# A nanobody against a DUF4325 domain-containing protein

The surface this nanobody covers runs along a strand and the loop that follows it, with a helix on either side, and it mixes aromatic side chains with charged ones. It belongs to a DUF4325 domain-containing protein from Clostridia, and the sequence shown may be just one domain. Every structure and binding outcome here is a computed prediction, not a measurement.

Target: MIILKNFGSHLTSRTLGKKVRLLILEKLNLSSPNSVILDFANVEMASHSFCDEAFGKLLKEVGLERFKRSIKFWNCSEEIESTIRFVLKERLMEEKELCATC

Starting nanobody: QVQLQESGGGLVQAGGSLRLSCAASGRTSSINLVGWFRQAPGKEREFVATVTWEFDVTVYADFVKGRFTLSRDNAKNMVYLQMNSLKPEDTAVYYCGAGSSFSVHRRPEYYYYWGQGTQVTVSS

The two are predicted to dock like this:
Amino acid sequence: MIILKNFGSHLTSRTLGKKVRLLILEKLNLSSPNSVILDFANVEMASHSFCDEAFGKLLKEVGLERFKRSIKFWNCSEEIESTIRFVLKERLMEEKELCATC
Amino acid sequence: QVQLQESGGGLVQAGGSLRLSCAASGRTSSINLVGWFRQAPGKEREFVATVTWEFDVTVYADFVKGRFTLSRDNAKNMVYLQMNSLKPEDTAVYYCGAGSSFSVHRRPEYYYYWGQGTQVTVSS
């Protein structure tokens, strides 16, 4: 489990997003569980840049199927969920355009 | 636009089992979060169990302690709550709630659609 409030109530930097992404990858690669719980309780804001670094780039690295199987979101506000959906959608559309040139 | 209908409640002796069903109909494509809550007379609605479809996350309240199991049938838009080892304390009206969030929420305000409830009575 990763408790995101430990990084602050406003998650706004790409540096922090990268730190979270690397922590997720470490837990997925080193632990027996195939999933990581991300608890957003008491997180008031997560920026597009944070979410893209943490989750958008993670999606690109592990692929959509592994992402959905491995990442478990808890307690996201409606606004944070909307931001996460936006960054994931952008990364998926990017992959579809690359495949379409195949 | 979404309609929820609970079924499967009834009277059972302590230690017995019941299986609750929640049938969803209407514009169900927006449903992602489905949960079971319960309410005893004079008390607030209490979280029991929830699941999200998109990320397949299931969470139970601490008092469940392995006695209840949440399952689903996506083809029929059905969610089930298998309740085993029932106790008199489990007596309540059980409600199915649904929302659009892909993350787990234990608070009722994230569930926009509600069924009418099904009574579960556990006698000692």

Numbering runs sequentially along each chain and follows no antibody scheme. At the start, the binder's CDR2 loop meets target F67, K68, K72, F73, W74 and R85, while its CDR3 meets target F73 through C76, E81, I84 and R85. Each step makes substitutions in the incumbent, the best binder so far, and is compared with it.

## G99S + Y112K

What happens when CDR3 takes G99S + Y112K? The pair comes out ahead in the prediction and is carried forward. Binder position 99 has no steady target contact with either residue, and K112 only grazes target E78, as the tyrosine did. A positive charge near that glutamate might help, but the contacts do not explain the gain or show which substitution provides it.

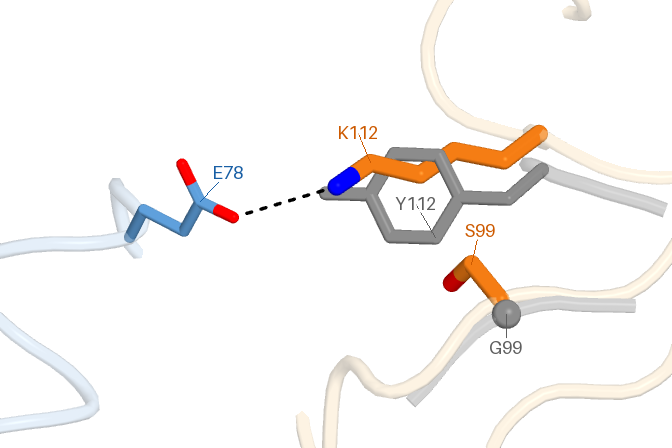
G99S + Y112K near target E78, with old side chains in gray, new ones in orange and target residues in blue. Each close-up shows one of several predicted models, with close polar atoms joined by dashes; a bond that most other predictions lack is treated as absent in the text.

## V57K + S100Y

How does the binder fare with V57K in CDR2 and S100Y in CDR3? It falls far behind in the prediction, and the incumbent stays. V57 lay against target K72, and the backbone of S100 hydrogen-bonded to target R85. The variant has no reliable pose. Lysine may be repelled by K72, or tyrosine may be too bulky, but the two effects cannot be separated.

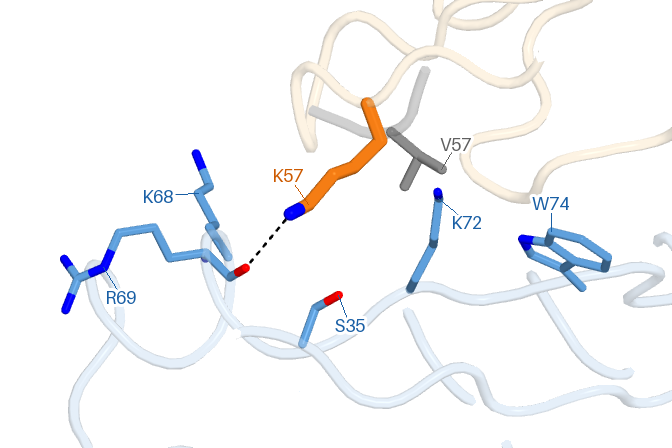
V57K with target K68, R69, K72 and W74.

## F55L

Can leucine stand in for phenylalanine in CDR2, as F55L? The substitution is predicted to be strongly deleterious and is dropped. F55 nestles against target F67, K68 and F73, with a backbone hydrogen bond to K72. Leucine merely brushes K68 and F73. This aromatic patch appears to need the reach and flat face of a ring.

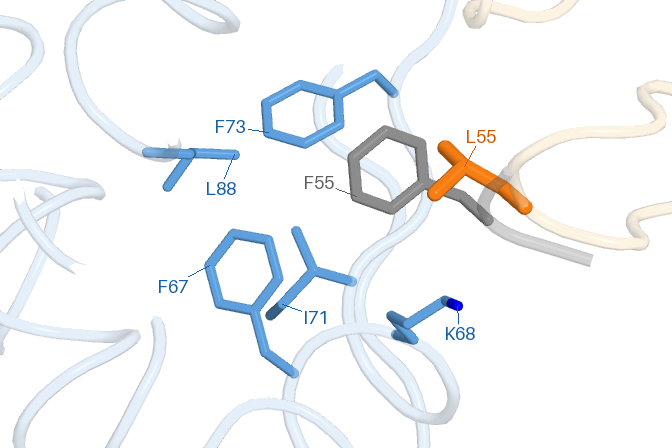
F55L with target F67, K68, I71, F73 and L88.

## F55L + F102S

What if F55L is joined by F102S in CDR3? This variant also comes out far behind in the prediction and is discarded. In the incumbent, F102 sits among target F73, E81, I84 and R85. With both rings gone, no dependable pose emerges. F55L is costly by itself, so the serine's share is unknown.

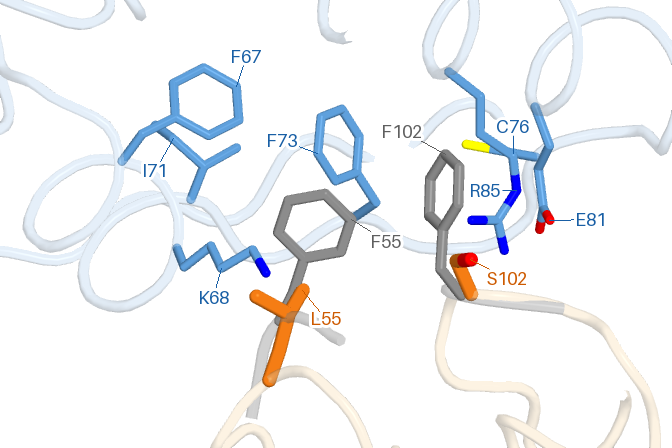
F55L + F102S laid onto the earlier design's pose, with target F67, K68, F73, E81 and R85.

## V57A

What does shortening a CDR2 side chain with V57A do? It is predicted to be beneficial, and the variant becomes the incumbent. Alanine rests against target K72 just as valine did, so no new contact accounts for the gain. A lone methyl group may simply fit more comfortably beside the long lysine side chain.

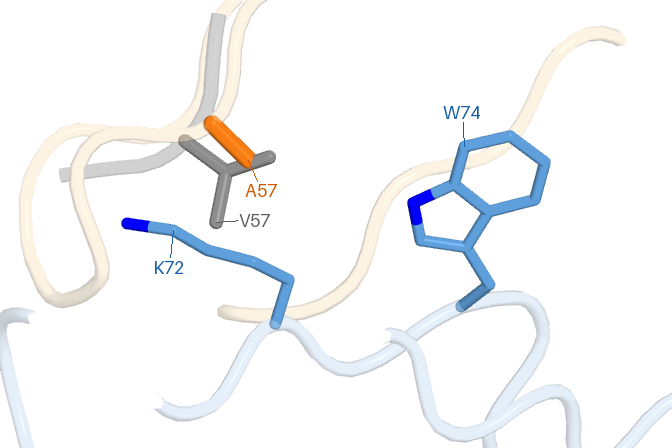
V57A with target K72 and W74.

## E54Y + R106Y

How does a tyrosine in each loop, E54Y + R106Y, compare? The pair is predicted to be neutral and is not kept. Binder position 54 trades a salt bridge with target R85 for packing against target K68. Y106 skims target W74 and N75, where arginine skimmed only W74. Binder S103 gains hydrogen bonds to the backbone of target F73 and N75 but stops packing against W74. These exchanges may roughly cancel.

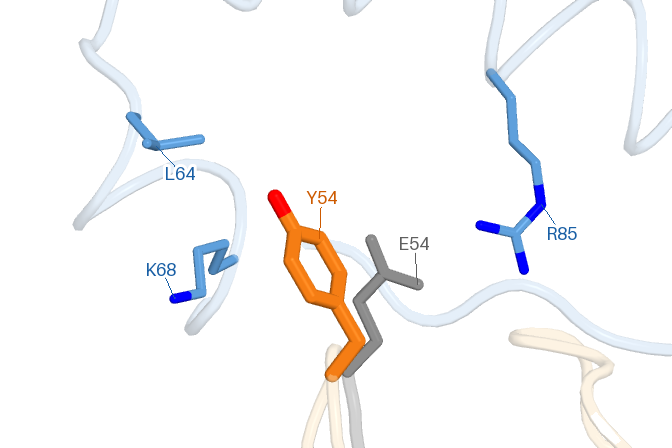
E54Y with target L64, K68 and R85.

## D56Y + S103L

What comes of D56Y in CDR2 together with S103L in CDR3? The prediction puts the variant far behind, so the incumbent holds. The backbone of D56 hydrogen-bonded to target K72. S103 was tucked against target F73, W74 and C76, hydrogen-bonding to E81 and the C76 backbone. No trustworthy pose remains. Leucine lacks a hydroxyl and may overfill that space, though the tyrosine could also be responsible.

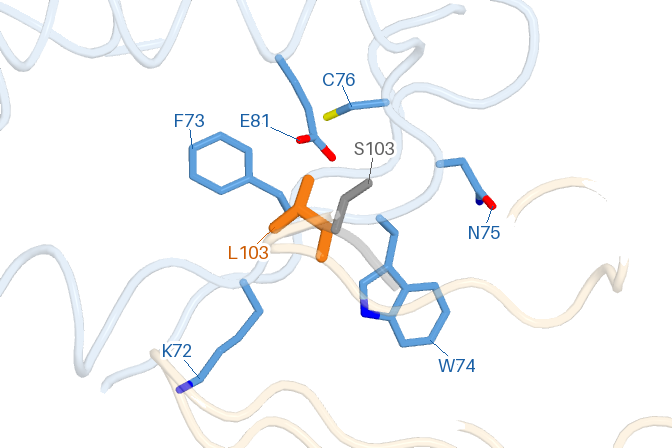
S103L laid onto the earlier design's pose, with target F73, W74, N75, C76 and E81.

## D56G

Does removing a CDR2 side chain with D56G matter? The design comes out about level in the prediction, and aspartate stays. The backbone hydrogen bond to target K72 fades to a light touch. Neither that bond nor the acidic side chain seems essential on its own.

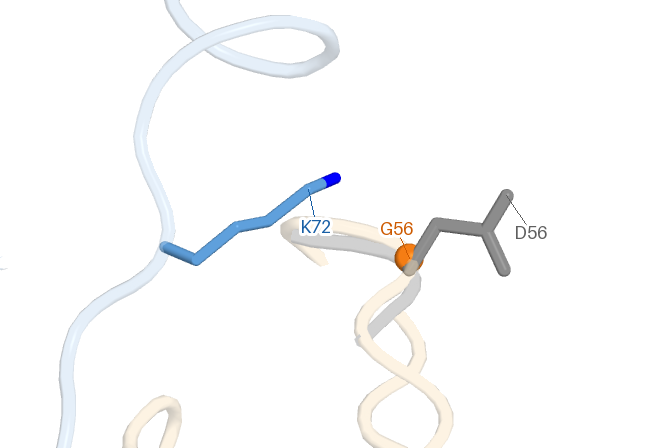
D56G with target K72.

## R107N

What is the effect of R107N in CDR3? It is predicted to be neutral and is not adopted. Neither arginine nor asparagine keeps a steady contact with the target, which probably explains why losing the charge matters so little.

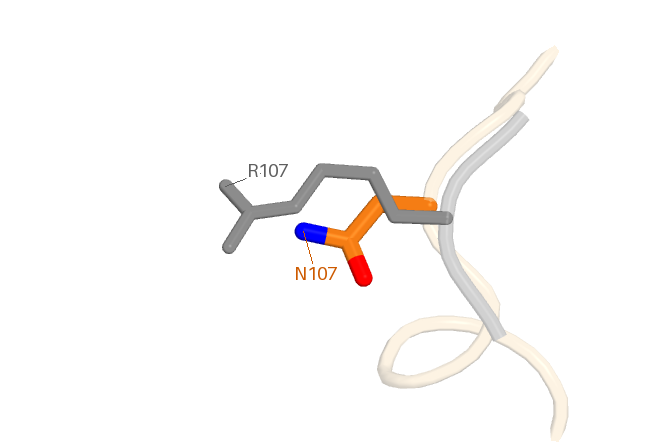
R107N, with no target residue close enough to be drawn.

## S100Q

How does CDR3 respond to the longer polar side chain of S100Q? The prediction is essentially unchanged, and so is the incumbent. Serine here only brushes target E81 and R85, whereas glutamine hydrogen-bonds to R85 through its backbone. Serine made that same bond in an earlier model, so the new side chain seems to add little.

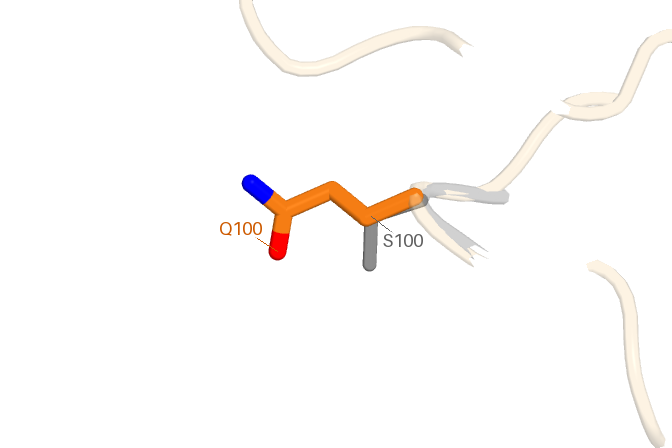
S100Q, with no target residue close enough to be drawn.

## S100H + S101I

What about substituting CDR3 neighbours, S100H + S101I? Together they are predicted to be strongly deleterious and are set aside. H100 makes only glancing contact with target R85. S101 hydrogen-bonded to target E81, while isoleucine just leans on it. Giving a carboxylate a hydrocarbon in place of a hydroxyl is a plausible cost, although histidine may contribute.

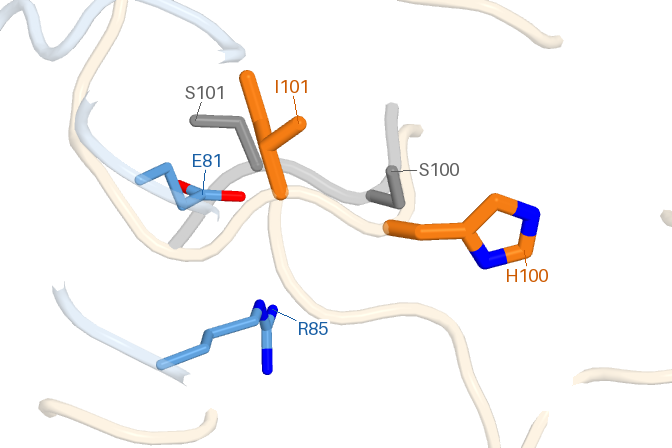
S100H + S101I with target E81 and R85.

## E54I + V104L

Where does E54I in CDR2 with V104L in CDR3 leave the design? It ends up far behind in the prediction and is not retained. I54 gives up the salt bridge to target R85 and scarcely reaches target K68. L104 keeps valine's backbone hydrogen bonds to target F73 and N75 and its packing against W74. Binder S103 gains a hydrogen bond to the target N75 backbone but loses its W74 packing, and binder D56 loses its bond to target K72. Either substitution could be responsible.

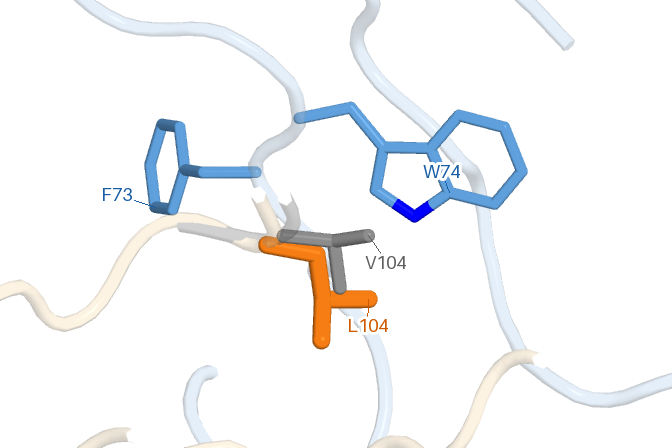
V104L with target F73 and W74.

## F102L

What happens when F102L replaces the CDR3 ring with leucine? A strongly deleterious effect is predicted, and phenylalanine stays. Leucine still meets target F73, E81, I84 and R85 and keeps the backbone hydrogen bond to E81. However, binder S101 loses its hydrogen bond to target E81, and binder D56 its bond to target K72. The larger ring may fill this space better and steady the surrounding interface.

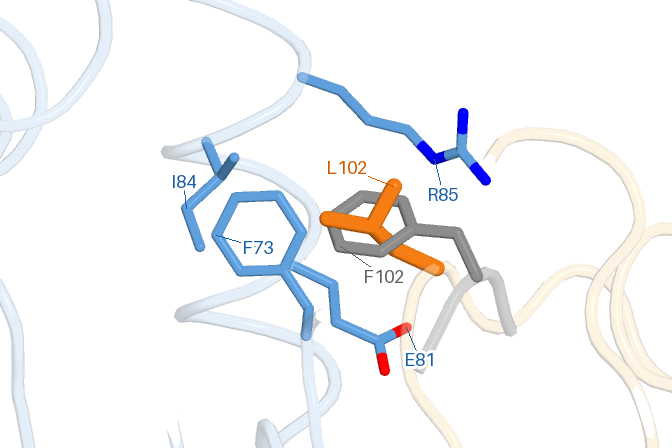
F102L with target F73, E81, I84 and R85.

## V104F

How does an aromatic side chain fare in CDR3 with V104F? It comes out far behind in the prediction, leaving valine in place. The backbone hydrogen bonds to target F73 and N75 persist, as does packing against W74. Binder D56 loses its bond to target K72, but D56G lost that at no clear cost. The contacts therefore explain little, and crowding by the ring is only a possibility.

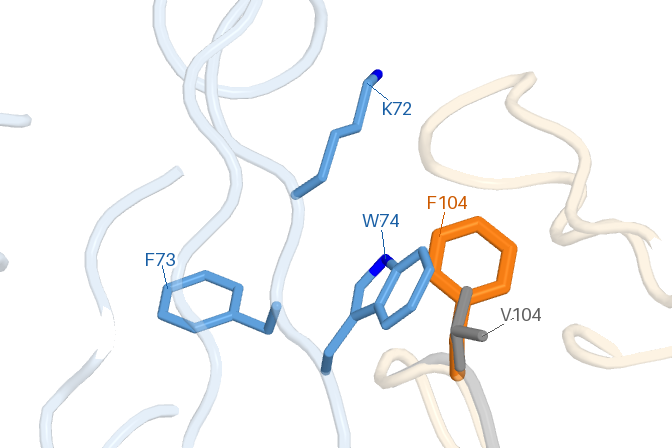
V104F with target K72, F73 and W74.

## V59F + V104S

What follows from V59F in CDR2 plus V104S in CDR3? The pair is predicted to be strongly deleterious and goes no further. Both positions still touch target W74, and S104 keeps the backbone bonds to target F73 and N75. Yet the pose shifts, with binder D56 losing its bond to target K72 and binder S103 its packing against W74. Enlarging one of the tryptophan's neighbours while shrinking another may upset the fit.

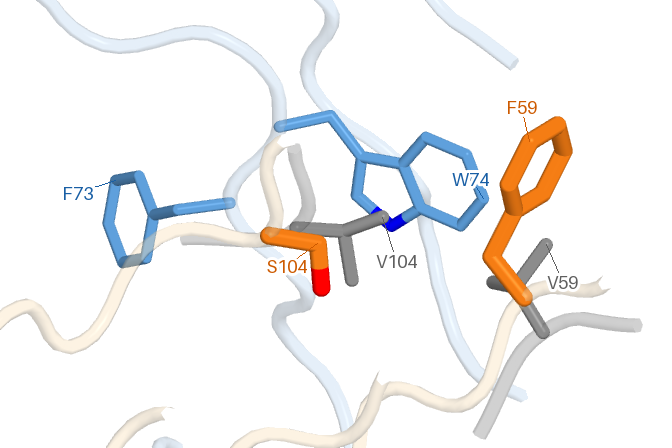
V59F + V104S with target F73 and W74.

## V59L

What does the modest CDR2 enlargement V59L do? It is predicted to be neutral, so the incumbent remains. Leucine lies against target W74 as valine does, suggesting that either aliphatic side chain can cover this part of the ring.

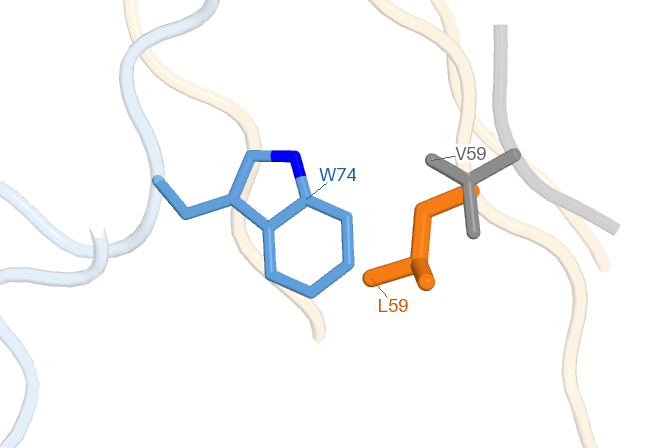
V59L with target W74.

## W53F + E54L

How do the adjacent CDR2 substitutions W53F + E54L compare? They come out ahead in the prediction and are both kept. Binder position 53 has no steady target contact before or after. L54 exchanges the salt bridge with target R85 for packing against target K68, whose hydrocarbon stem can suit leucine. Y54 also packed there without a net gain, so the benefit may depend on leucine's shape, on F53, or on both.

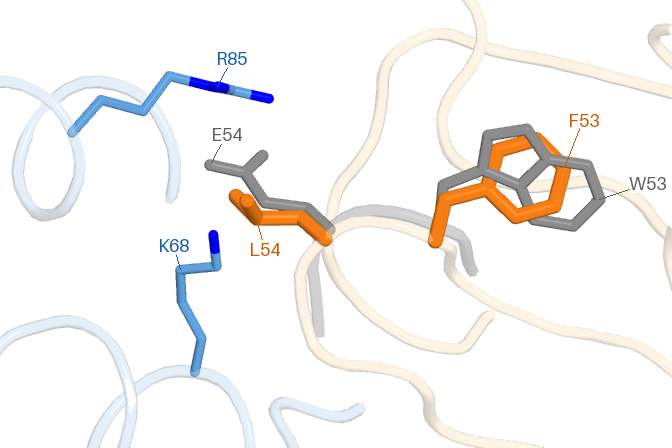
W53F + E54L with target K68 and R85.

## The resulting design

The best design overall carries W53F + E54L + V57A + G99S + Y112K. It comes out far ahead of the start in the prediction, and its interface is modelled with confidence.

Final nanobody: QVQLQESGGGLVQAGGSLRLSCAASGRTSSINLVGWFRQAPGKEREFVATVTFLFDATVYADFVKGRFTLSRDNAKNMVYLQMNSLKPEDTAVYYCGASSSFSVHRRPEYYKYWGQGTQVTVSS

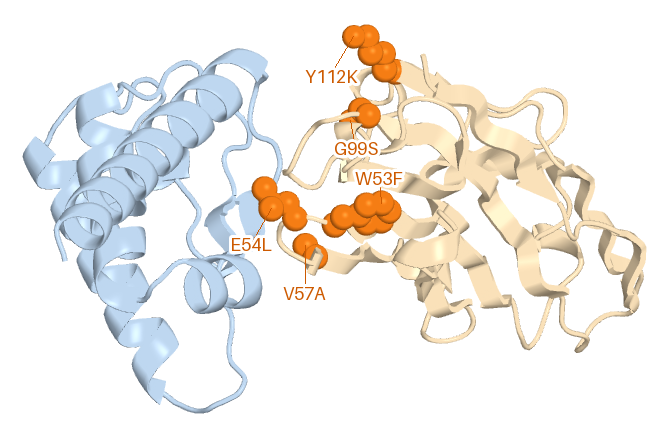
The whole final complex, with the target in pale blue, the binder in pale orange and side chains that differ from the start as orange spheres.

## What this target wants from a binder

The predictions favor phenylalanine at binder positions 55 and 102. The first covers target F67, K68 and F73, and the second sits among target F73, E81, I84 and R85. Leucine is a poor replacement at either.

They also favor a CDR3 that hydrogen-bonds along the target's strand and loop. Binder V104 pairs with the backbone of target F73 and N75, while binder S103 and H105 bond to the backbone of target C76. Valine is the best-supported choice at 104, since every variant replacing it falls far behind, though only phenylalanine is tested alone. Small hydroxyl side chains look safest at 101, beside target E81, and at 103, where the bulky hydrophobic alternatives are tested only in pairs.

In CDR2, the models prefer alanine at 57 against target K72 and accept valine or leucine at 59 against target W74. Leucine at 54, alongside F53, works without the salt bridge to target R85. Binder positions 56, 100 and 107 tolerate glycine, glutamine and asparagine, respectively. The changes to avoid most clearly are shrinking either key phenylalanine and putting a ring at 104, with more tentative warnings against lysine at 57 and the loss of either hydroxyl at 101 or 103.